# Minibinder mutations against a DinB-like domain-containing protein

The target is a DinB-like domain-containing protein from Bacillales.

Target sequence: MLVKNLGQTRLMLLDSIKELTDKQLNQKQSSEKWSISQVLFHLYTTEKEIALLIFNSLNSGSKKIAERDLSILVENSVKNMTTNEPPEEYITKNELIGLLEESRFQYVQAIFNEVHAHVLLEKSVEHPEFGWISSQDLLEFIWHHEKGYIKQIEEIKQGLN

Starting binder sequence: GPIDADDLDDEDWQAIFLVMNIVRLRNRSAARGGDPELDAEVEALIRLAEERLSRRSLERARQFVREQLGDYLRR

Computed backbone of the complex, before any changes:
């Protein structure tokens, strides 16, 4: 139920921030702790990078798999590569939701539009941290990772003014 | 009656993803007073949805998005 879990977890994420103001999203409890906005940006970056890694692996060894936008998406990811630390710049809720929509609808959804489910199970990708992992499992990581950070968001909320 | 989220399968969720994308692009086009590039992208997504997904899943997705996800798509 990969697509169901991605959808349900995203709705939980959006619900967790629904009542928060832009100021609350950007509030840092200390210089060593992420704001909620930084958590959301990290989730966006991770989702986008995982999708690009999968698309890049689908194109390996053959020029004909994806001719249209994949090269542009990979190039933009390289130019926009973030450090391990998300930006501390003030970001509004609407801007953050827009980024999460980009990573979901322009990147992850494109995989489901162009790749059959059995290919996701069969195709392995070498991830810098995880080593060899199936595309299916890498997509499952997205919602597991997001679920873990929803717990962190709820903890941060307890310290907000 | 209302759609029970627990009864939605993976095809239903794929339809929900496509409908959400269509709705967000239509809203963006309308906010700009009409945008031919966004409108063309919407038409391409509609064709893709109709080619890949059942009429039942698309109907359920439209209902679910309209009834339960509208707040998340308005901005």

All structures and outcomes here are computed predictions, and none has been checked by experiment.

## Round 1: p.Leu8Arg

In the prediction, p.Leu8Arg seems to hurt binding badly. Binder Leu8 sits in a loop and only grazes target Met1 and Lys4, yet the arginine variant has no reliable placement on the target. A positive charge near Lys4 may be unwelcome, or the loop may need leucine for its shape. The starting design remains the baseline.

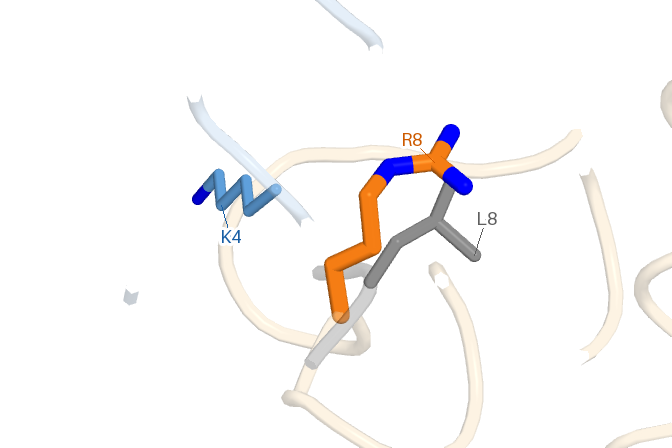
p.Leu8Arg overlaid on the earlier pose near target Lys4, with the old side chain gray, the new one orange and the target blue. These views use one predicted model apiece and draw its polar contacts as dashes; a bond that most other predictions lack is treated as absent in the text.

## Round 2: p.Arg28Glu and p.Arg52Asn

Think of p.Arg28Glu with p.Arg52Asn as a predicted downgrade to binding. In binder helix 2, Arg52 hydrogen-bonds to the backbone of target Asn113, while Arg28 in helix 1 skims target Glu101. Neither replacement holds a steady contact. Asparagine may be too short and glutamate may repel Glu101, but their effects cannot be separated. Both are dropped.

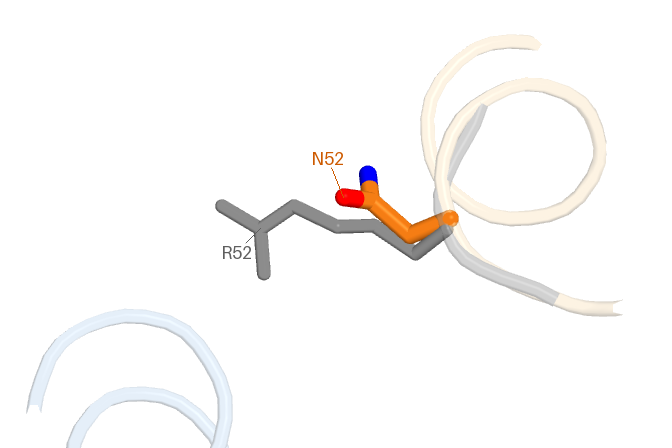
p.Arg52Asn, with the old binder overlaid on the new pose and no target residue near enough to draw.

## Round 3: p.Asp10Met and p.Gln14Met

With p.Asp10Met and p.Gln14Met, modelled target engagement falls far below the baseline. Both binder residues lie in helix 1 against target Val3, and Asp10 also touches target Met1 and hydrogen-bonds to the backbone of Leu2 and Lys4. Methionine cannot replace those bonds, which may be why the rejected variant cannot be placed with confidence.

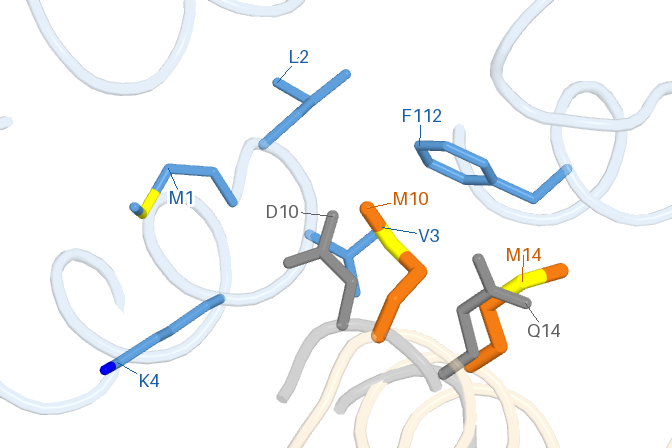
p.Asp10Met and p.Gln14Met with target Met1, Leu2, Val3, Lys4 and Phe112.

## Round 4: p.Ala5Gly and p.Asp9Pro

Together, p.Ala5Gly and p.Asp9Pro are predicted to weaken binding greatly. In the binder's opening loop, Ala5 brushes target Lys4 and Gln8, and Asp9 brushes target Met1. The variant has no convincing bound arrangement and is discarded. Glycine loosens a backbone and proline restricts it, so an altered loop shape is a plausible cause.

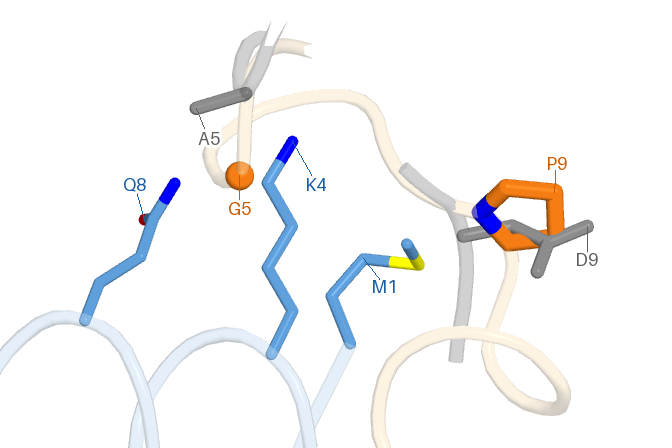
p.Ala5Gly and p.Asp9Pro overlaid on the earlier pose, with target Met1, Lys4 and Gln8.

## Round 5: p.Arg28His

Predicted affinity goes up with p.Arg28His. Arg28 in binder helix 1 hardly reaches target Glu101, and histidine makes no lasting target contact, so the contacts do not explain the gain. His28 joins the baseline.

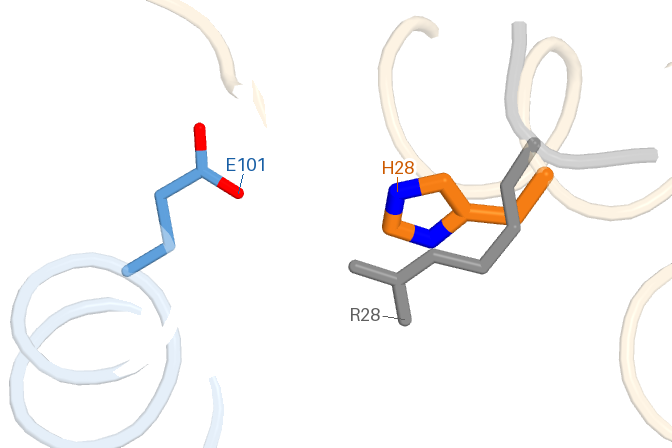
p.Arg28His with target Glu101.

## Round 6: p.Asp6Glu

As modelled, p.Asp6Glu seems not to matter for binding. Binder loop residue Asp6 lightly touches target Lys4, and glutamate adds only a glancing contact with target Gln8. Keeping the same charge at the edge of the interface probably changes little. The baseline retains Asp6.

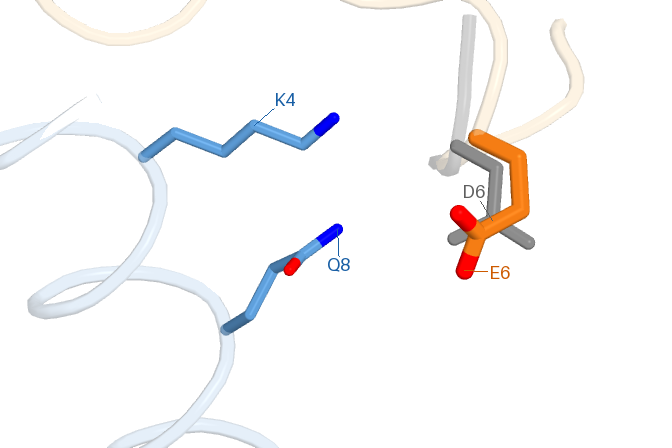
p.Asp6Glu with target Lys4 and Gln8.

## Round 7: p.Leu18Tyr

Think of p.Leu18Tyr as roughly neutral for predicted binding. In binder helix 1, Leu18 rests on target Gln109, whereas tyrosine hydrogen-bonds to target Asn113. Binder Arg52 gains packing on Asn113, but the backbone of binder Phe17 loses its bond to Gln109. These changes may cancel out, and the mutation is not kept.

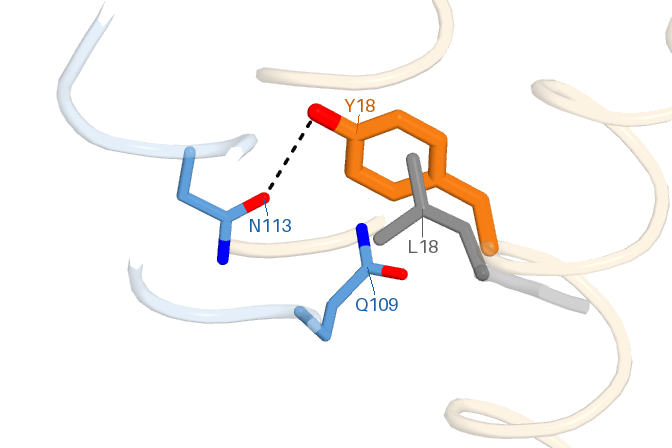
p.Leu18Tyr with target Gln109 and Asn113.

## Round 8: p.Asp10Glu and p.Arg24Ala

The computed effect of p.Asp10Glu with p.Arg24Ala is much poorer target engagement than the baseline. Binder position 10 trades hydrogen bonds to the backbone of target Val3 and Lys4 for one to that of Met1. Further along helix 1, Ala24 still touches target Glu101 and Phe105 but lacks arginine's positive charge beside the glutamate. Binder Phe17 and Leu18 also lose contacts with target Gln109. Either mutation could be responsible, and neither is kept.

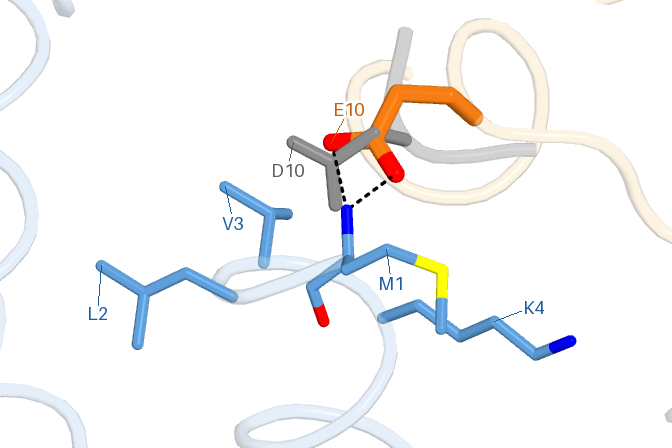
p.Asp10Glu with target Met1, Leu2, Val3 and Lys4.

## Round 9: p.Phe17Tyr

p.Phe17Tyr is expected to weaken binding. Phe17 in binder helix 1 nestles among target Val3, Leu6, Gly7 and Arg104. Tyrosine adds hydrogen bonds to Arg104 and the Gly7 backbone but leaves Leu6. Binder Asn21 also loses its bond to target Gln109, and binder Arg24 comes off target Phe105. Making room for the hydroxyl may cost more than its bonds return. Phe17 stays.

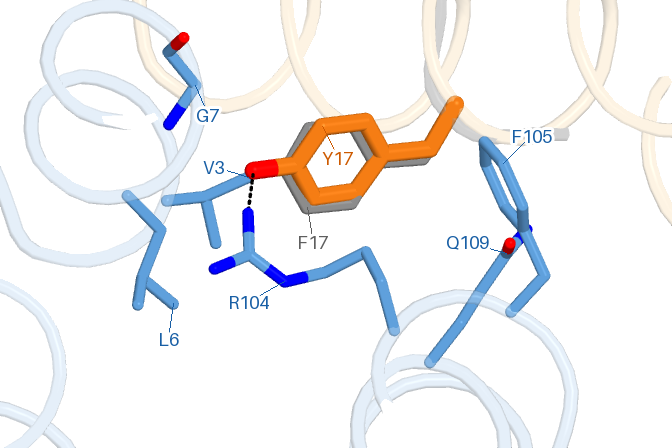
p.Phe17Tyr with target Val3, Leu6, Gly7, Arg104, Phe105 and Gln109.

## Round 10: p.Tyr72Trp

Computed affinity goes down with p.Tyr72Trp. Tyr72 in binder helix 3 lies against target Leu11 and Leu14 and hydrogen-bonds to Asp15. Tryptophan keeps Leu14 and reaches target Lys18 and Ile97, but gives up Leu11 and the bond. Tyrosine, which is retained, appears better matched to a hydrophobic patch bordered by an acid.

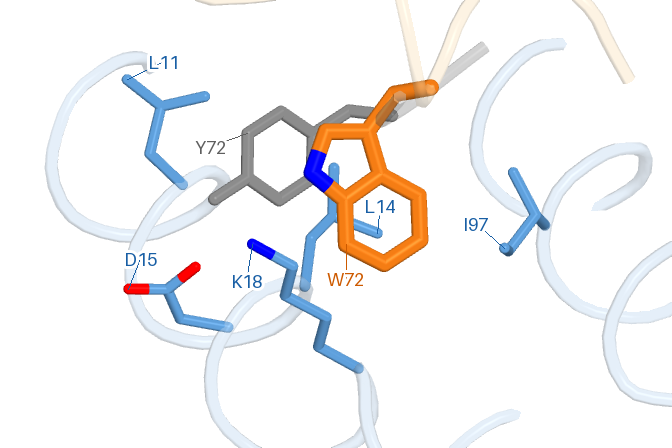
p.Tyr72Trp with target Leu11, Leu14, Asp15, Lys18 and Ile97.

## Round 11: p.Glu59Arg and p.Leu69Phe

The pair p.Glu59Arg and p.Leu69Phe seems to hurt predicted binding. Both sit in binder helix 3. Position 59 has no stable target contact in either form, and position 69 meets target Leu11 in both. The contacts leave the decline unexplained, and the baseline is unchanged.

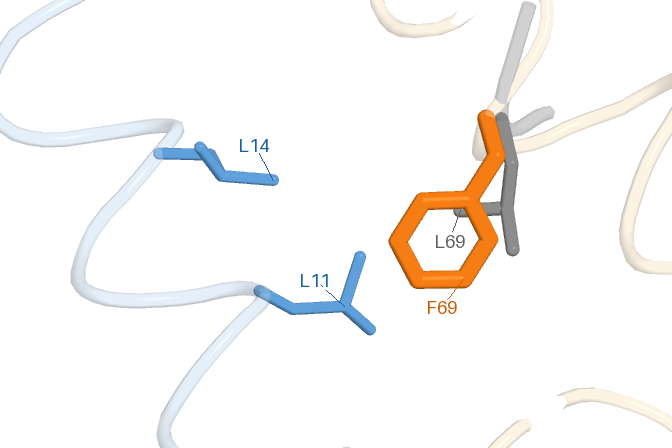
p.Leu69Phe with target Leu11 and Leu14.

## Round 12: p.Tyr72Pro

Think of p.Tyr72Pro as a downgrade to modelled binding. Proline loses the contacts that binder Tyr72 makes with target Leu11, Leu14 and Asp15, and binder Leu69 also parts from Leu11. Besides removing the aromatic ring, proline probably disturbs the end of helix 3. It is not carried forward.

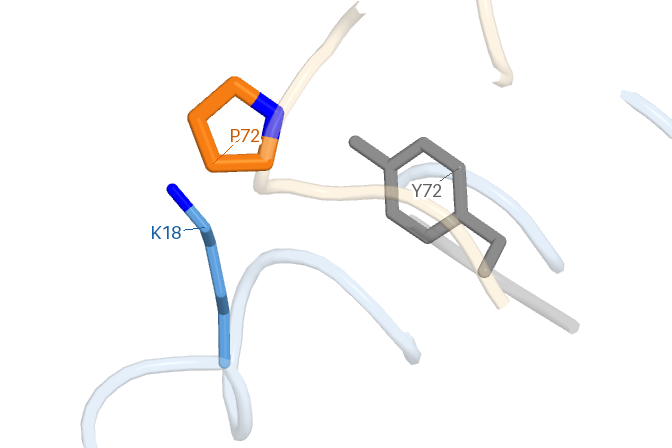
p.Tyr72Pro with target Lys18, the old binder overlaid on the new pose.

## Round 13: p.Leu45Phe

With p.Leu45Phe, predicted target engagement is sharply reduced from the baseline. Leu45 in binder helix 2 only skirts target Gln109 and Asn113, and phenylalanine holds no steady contact. Binder Phe17 and Asn21 both lose hydrogen bonds to Gln109, and binder Arg24 leaves target Phe105. This suggests that the bulkier ring displaces helix 1. Leu45 stays.

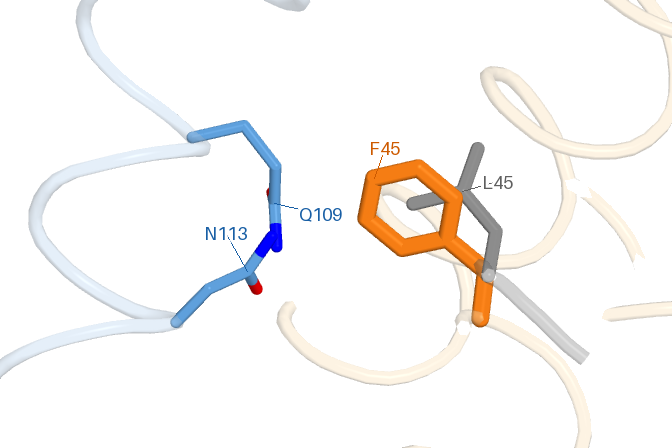
p.Leu45Phe with target Gln109 and Asn113.

## Round 14: p.Asn21Arg

p.Asn21Arg greatly weakens computed binding. Asn21 in binder helix 1 sits against target Phe105 and Gln109 and hydrogen-bonds to the latter. Arginine keeps only Phe105, while binder Phe17 and Leu18 lose their hold on Gln109 and binder Gln14 takes it up. A compact amide seems to fit where a long, charged chain forces rearrangement. Asn21 is retained.

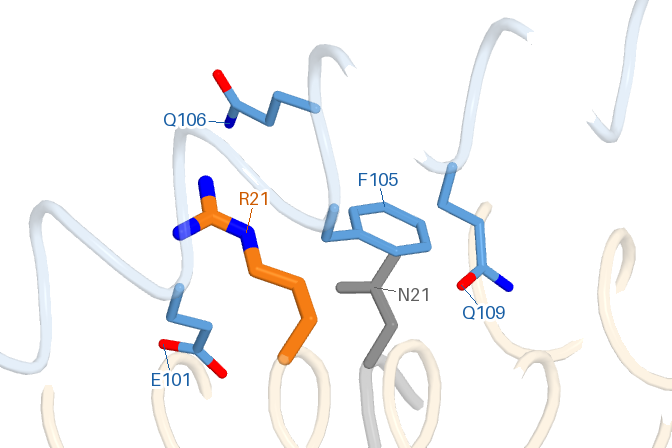
p.Asn21Arg with target Glu101, Phe105, Gln106 and Gln109.

## Round 15: p.Met20Ala and p.Phe64His

Predicted affinity rises sharply with p.Met20Ala and p.Phe64His. In binder helix 1, alanine preserves methionine's contact with target Phe105, while in helix 3 histidine gives up phenylalanine's contact with target Leu11. Binder Arg24 gains a salt bridge to target Glu101, and binder Arg75 bonds to target Asn94 and leans on Ile97. Some contacts lapse, including the bond from binder Tyr72 to target Asp15.

Less bulk may let the binder settle more favorably, although neither mutation can be credited alone. Both enter the baseline.

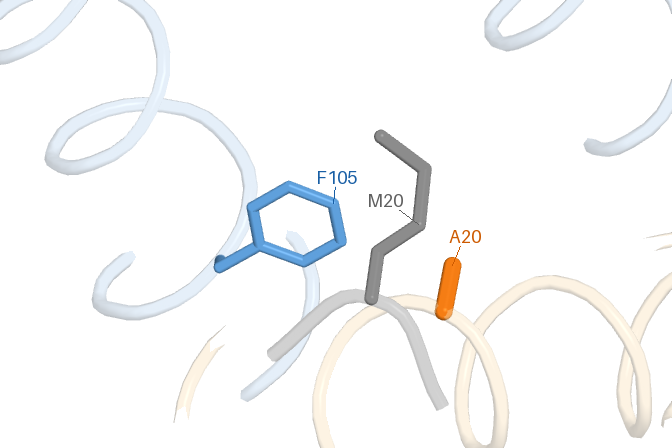
p.Met20Ala with target Phe105.

## Round 16: p.Arg24His and p.His28Asn

In the model, p.Arg24His with p.His28Asn seems to hurt binding severely. Binder Arg24 lies across target Phe105 and forms a salt bridge with Glu101, which binder His28 scarcely touches. The variant has no dependable bound position and is rejected. Losing arginine's reach and charge is a likely cause, though the change at 28 may contribute.

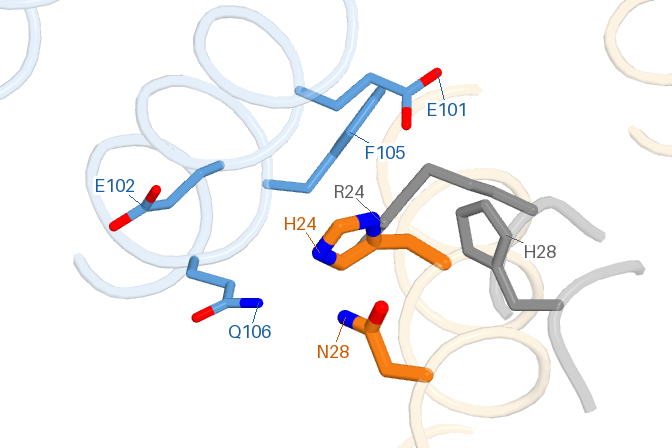
p.Arg24His and p.His28Asn with target Glu101, Glu102, Phe105 and Gln106.

## Round 17: p.Ala20Leu and p.Arg75Asn

Think of p.Ala20Leu with p.Arg75Asn as a large predicted downgrade to binding. Binder Leu20 still meets target Phe105. At the binder's tail, Asn75 loses arginine's hydrogen bond to target Asn94 and salt bridge to Glu101, and only grazes Ile97. The lost polar contacts, the renewed bulk at 20, or both may be to blame. The baseline stands.

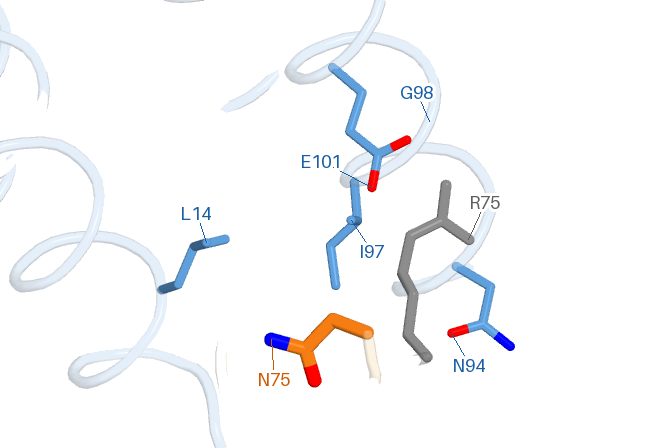
p.Arg75Asn with target Leu14, Asn94, Ile97, Gly98 and Glu101.

## Round 18: p.Asp10Glu

With p.Asp10Glu alone, modelled target engagement is comparable to the baseline. Binder Asp10 rests on target Met1, whereas glutamate only brushes Met1, Leu2 and Val3. A new salt bridge from binder Asp6 to target Lys4 may help compensate. This points toward p.Arg24Ala as the problem in round 8, but only tentatively, because Asp10 has hydrogen bonds in that baseline that it lacks here. Asp10 stays.

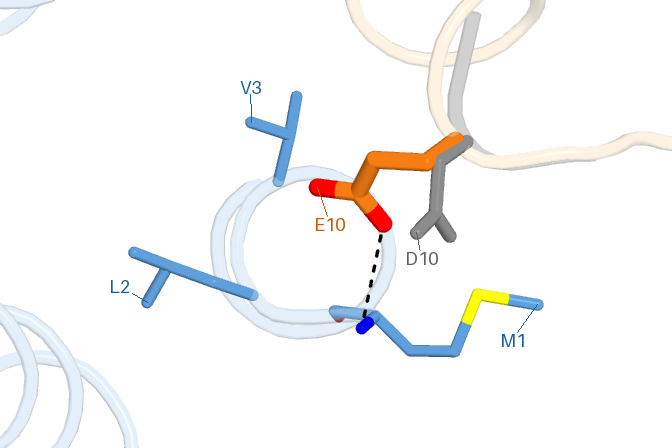
p.Asp10Glu with target Met1, Leu2 and Val3.

## Round 19: p.Leu18Phe and p.Gly70Ala

Together, p.Leu18Phe and p.Gly70Ala are predicted to strengthen binding. Binder position 18 moves from target Gln109 to Phe112, pairing aromatic rings. Binder Asn21 gains a bond to the backbone of target Phe105, and binder Tyr72 regains its bond to target Asp15, although losses include binder Arg24's salt bridge. Position 70 has no steady target contact either way, but alanine may stabilize binder helix 3. Either mutation could supply the gain, and both are kept.

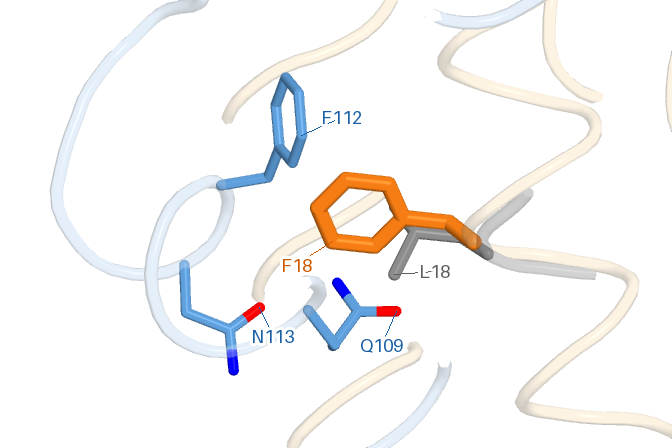
p.Leu18Phe with target Gln109, Phe112 and Asn113.

## The resulting design

The best design carries p.Leu18Phe, p.Met20Ala, p.Arg28His, p.Phe64His and p.Gly70Ala. It is predicted to bind far better than the starting design, and its interface is modelled with confidence.

Final binder sequence: GPIDADDLDDEDWQAIFFVANIVRLRNHSAARGGDPELDAEVEALIRLAEERLSRRSLERARQHVREQLADYLRR

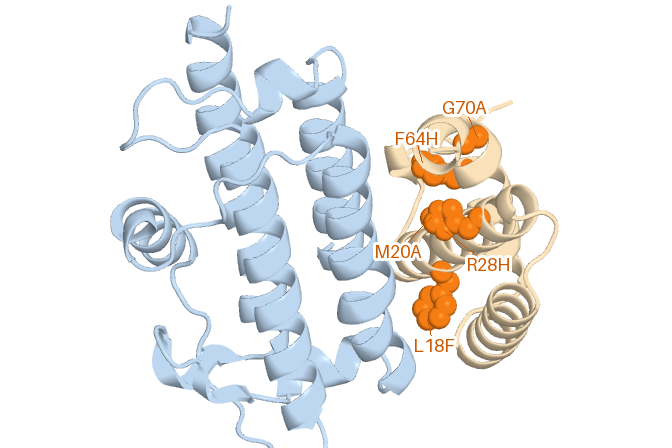
The whole final complex, with the target pale blue, the binder pale orange and side chains that differ from the start as orange spheres.

## What this target wants from a binder

The predictions favor an interface centered on binder helix 1. Phenylalanine at 17 fits among target Val3, Arg104, Phe105, Val108, Gln109 and Phe112. A small amide at binder position 21 bonds to Gln109 and the Phe105 backbone, and Trp13 of the binder covers target Val3 and Lys4. Paired mutations suggest that the binder also benefits from an acid at 10 near target Met1, phenylalanine at 18 against Phe112, alanine at 20 against Phe105 and arginine at 24 beside target Glu101.

Around this center, the predictions favor tyrosine at binder position 72, spanning target Leu11, Leu14 and Asp15, and leucine at 45 against Gln109. With less certainty, they favor the long reach of binder Arg52 to the target backbone around Asn113, and of binder Arg75 to target Asn94 and Ile97. Histidine at binder position 28 helps without an evident contact.

The binder changes they disfavor are extra bulk at 21 or 45, a hydroxyl on the ring at 17, tryptophan or proline at 72, and arginine at 8 or the glycine and proline pair in the opening loop. Several variants add hydrogen bonds or salt bridges and still fare worse, so a new contact is best judged alongside those it displaces.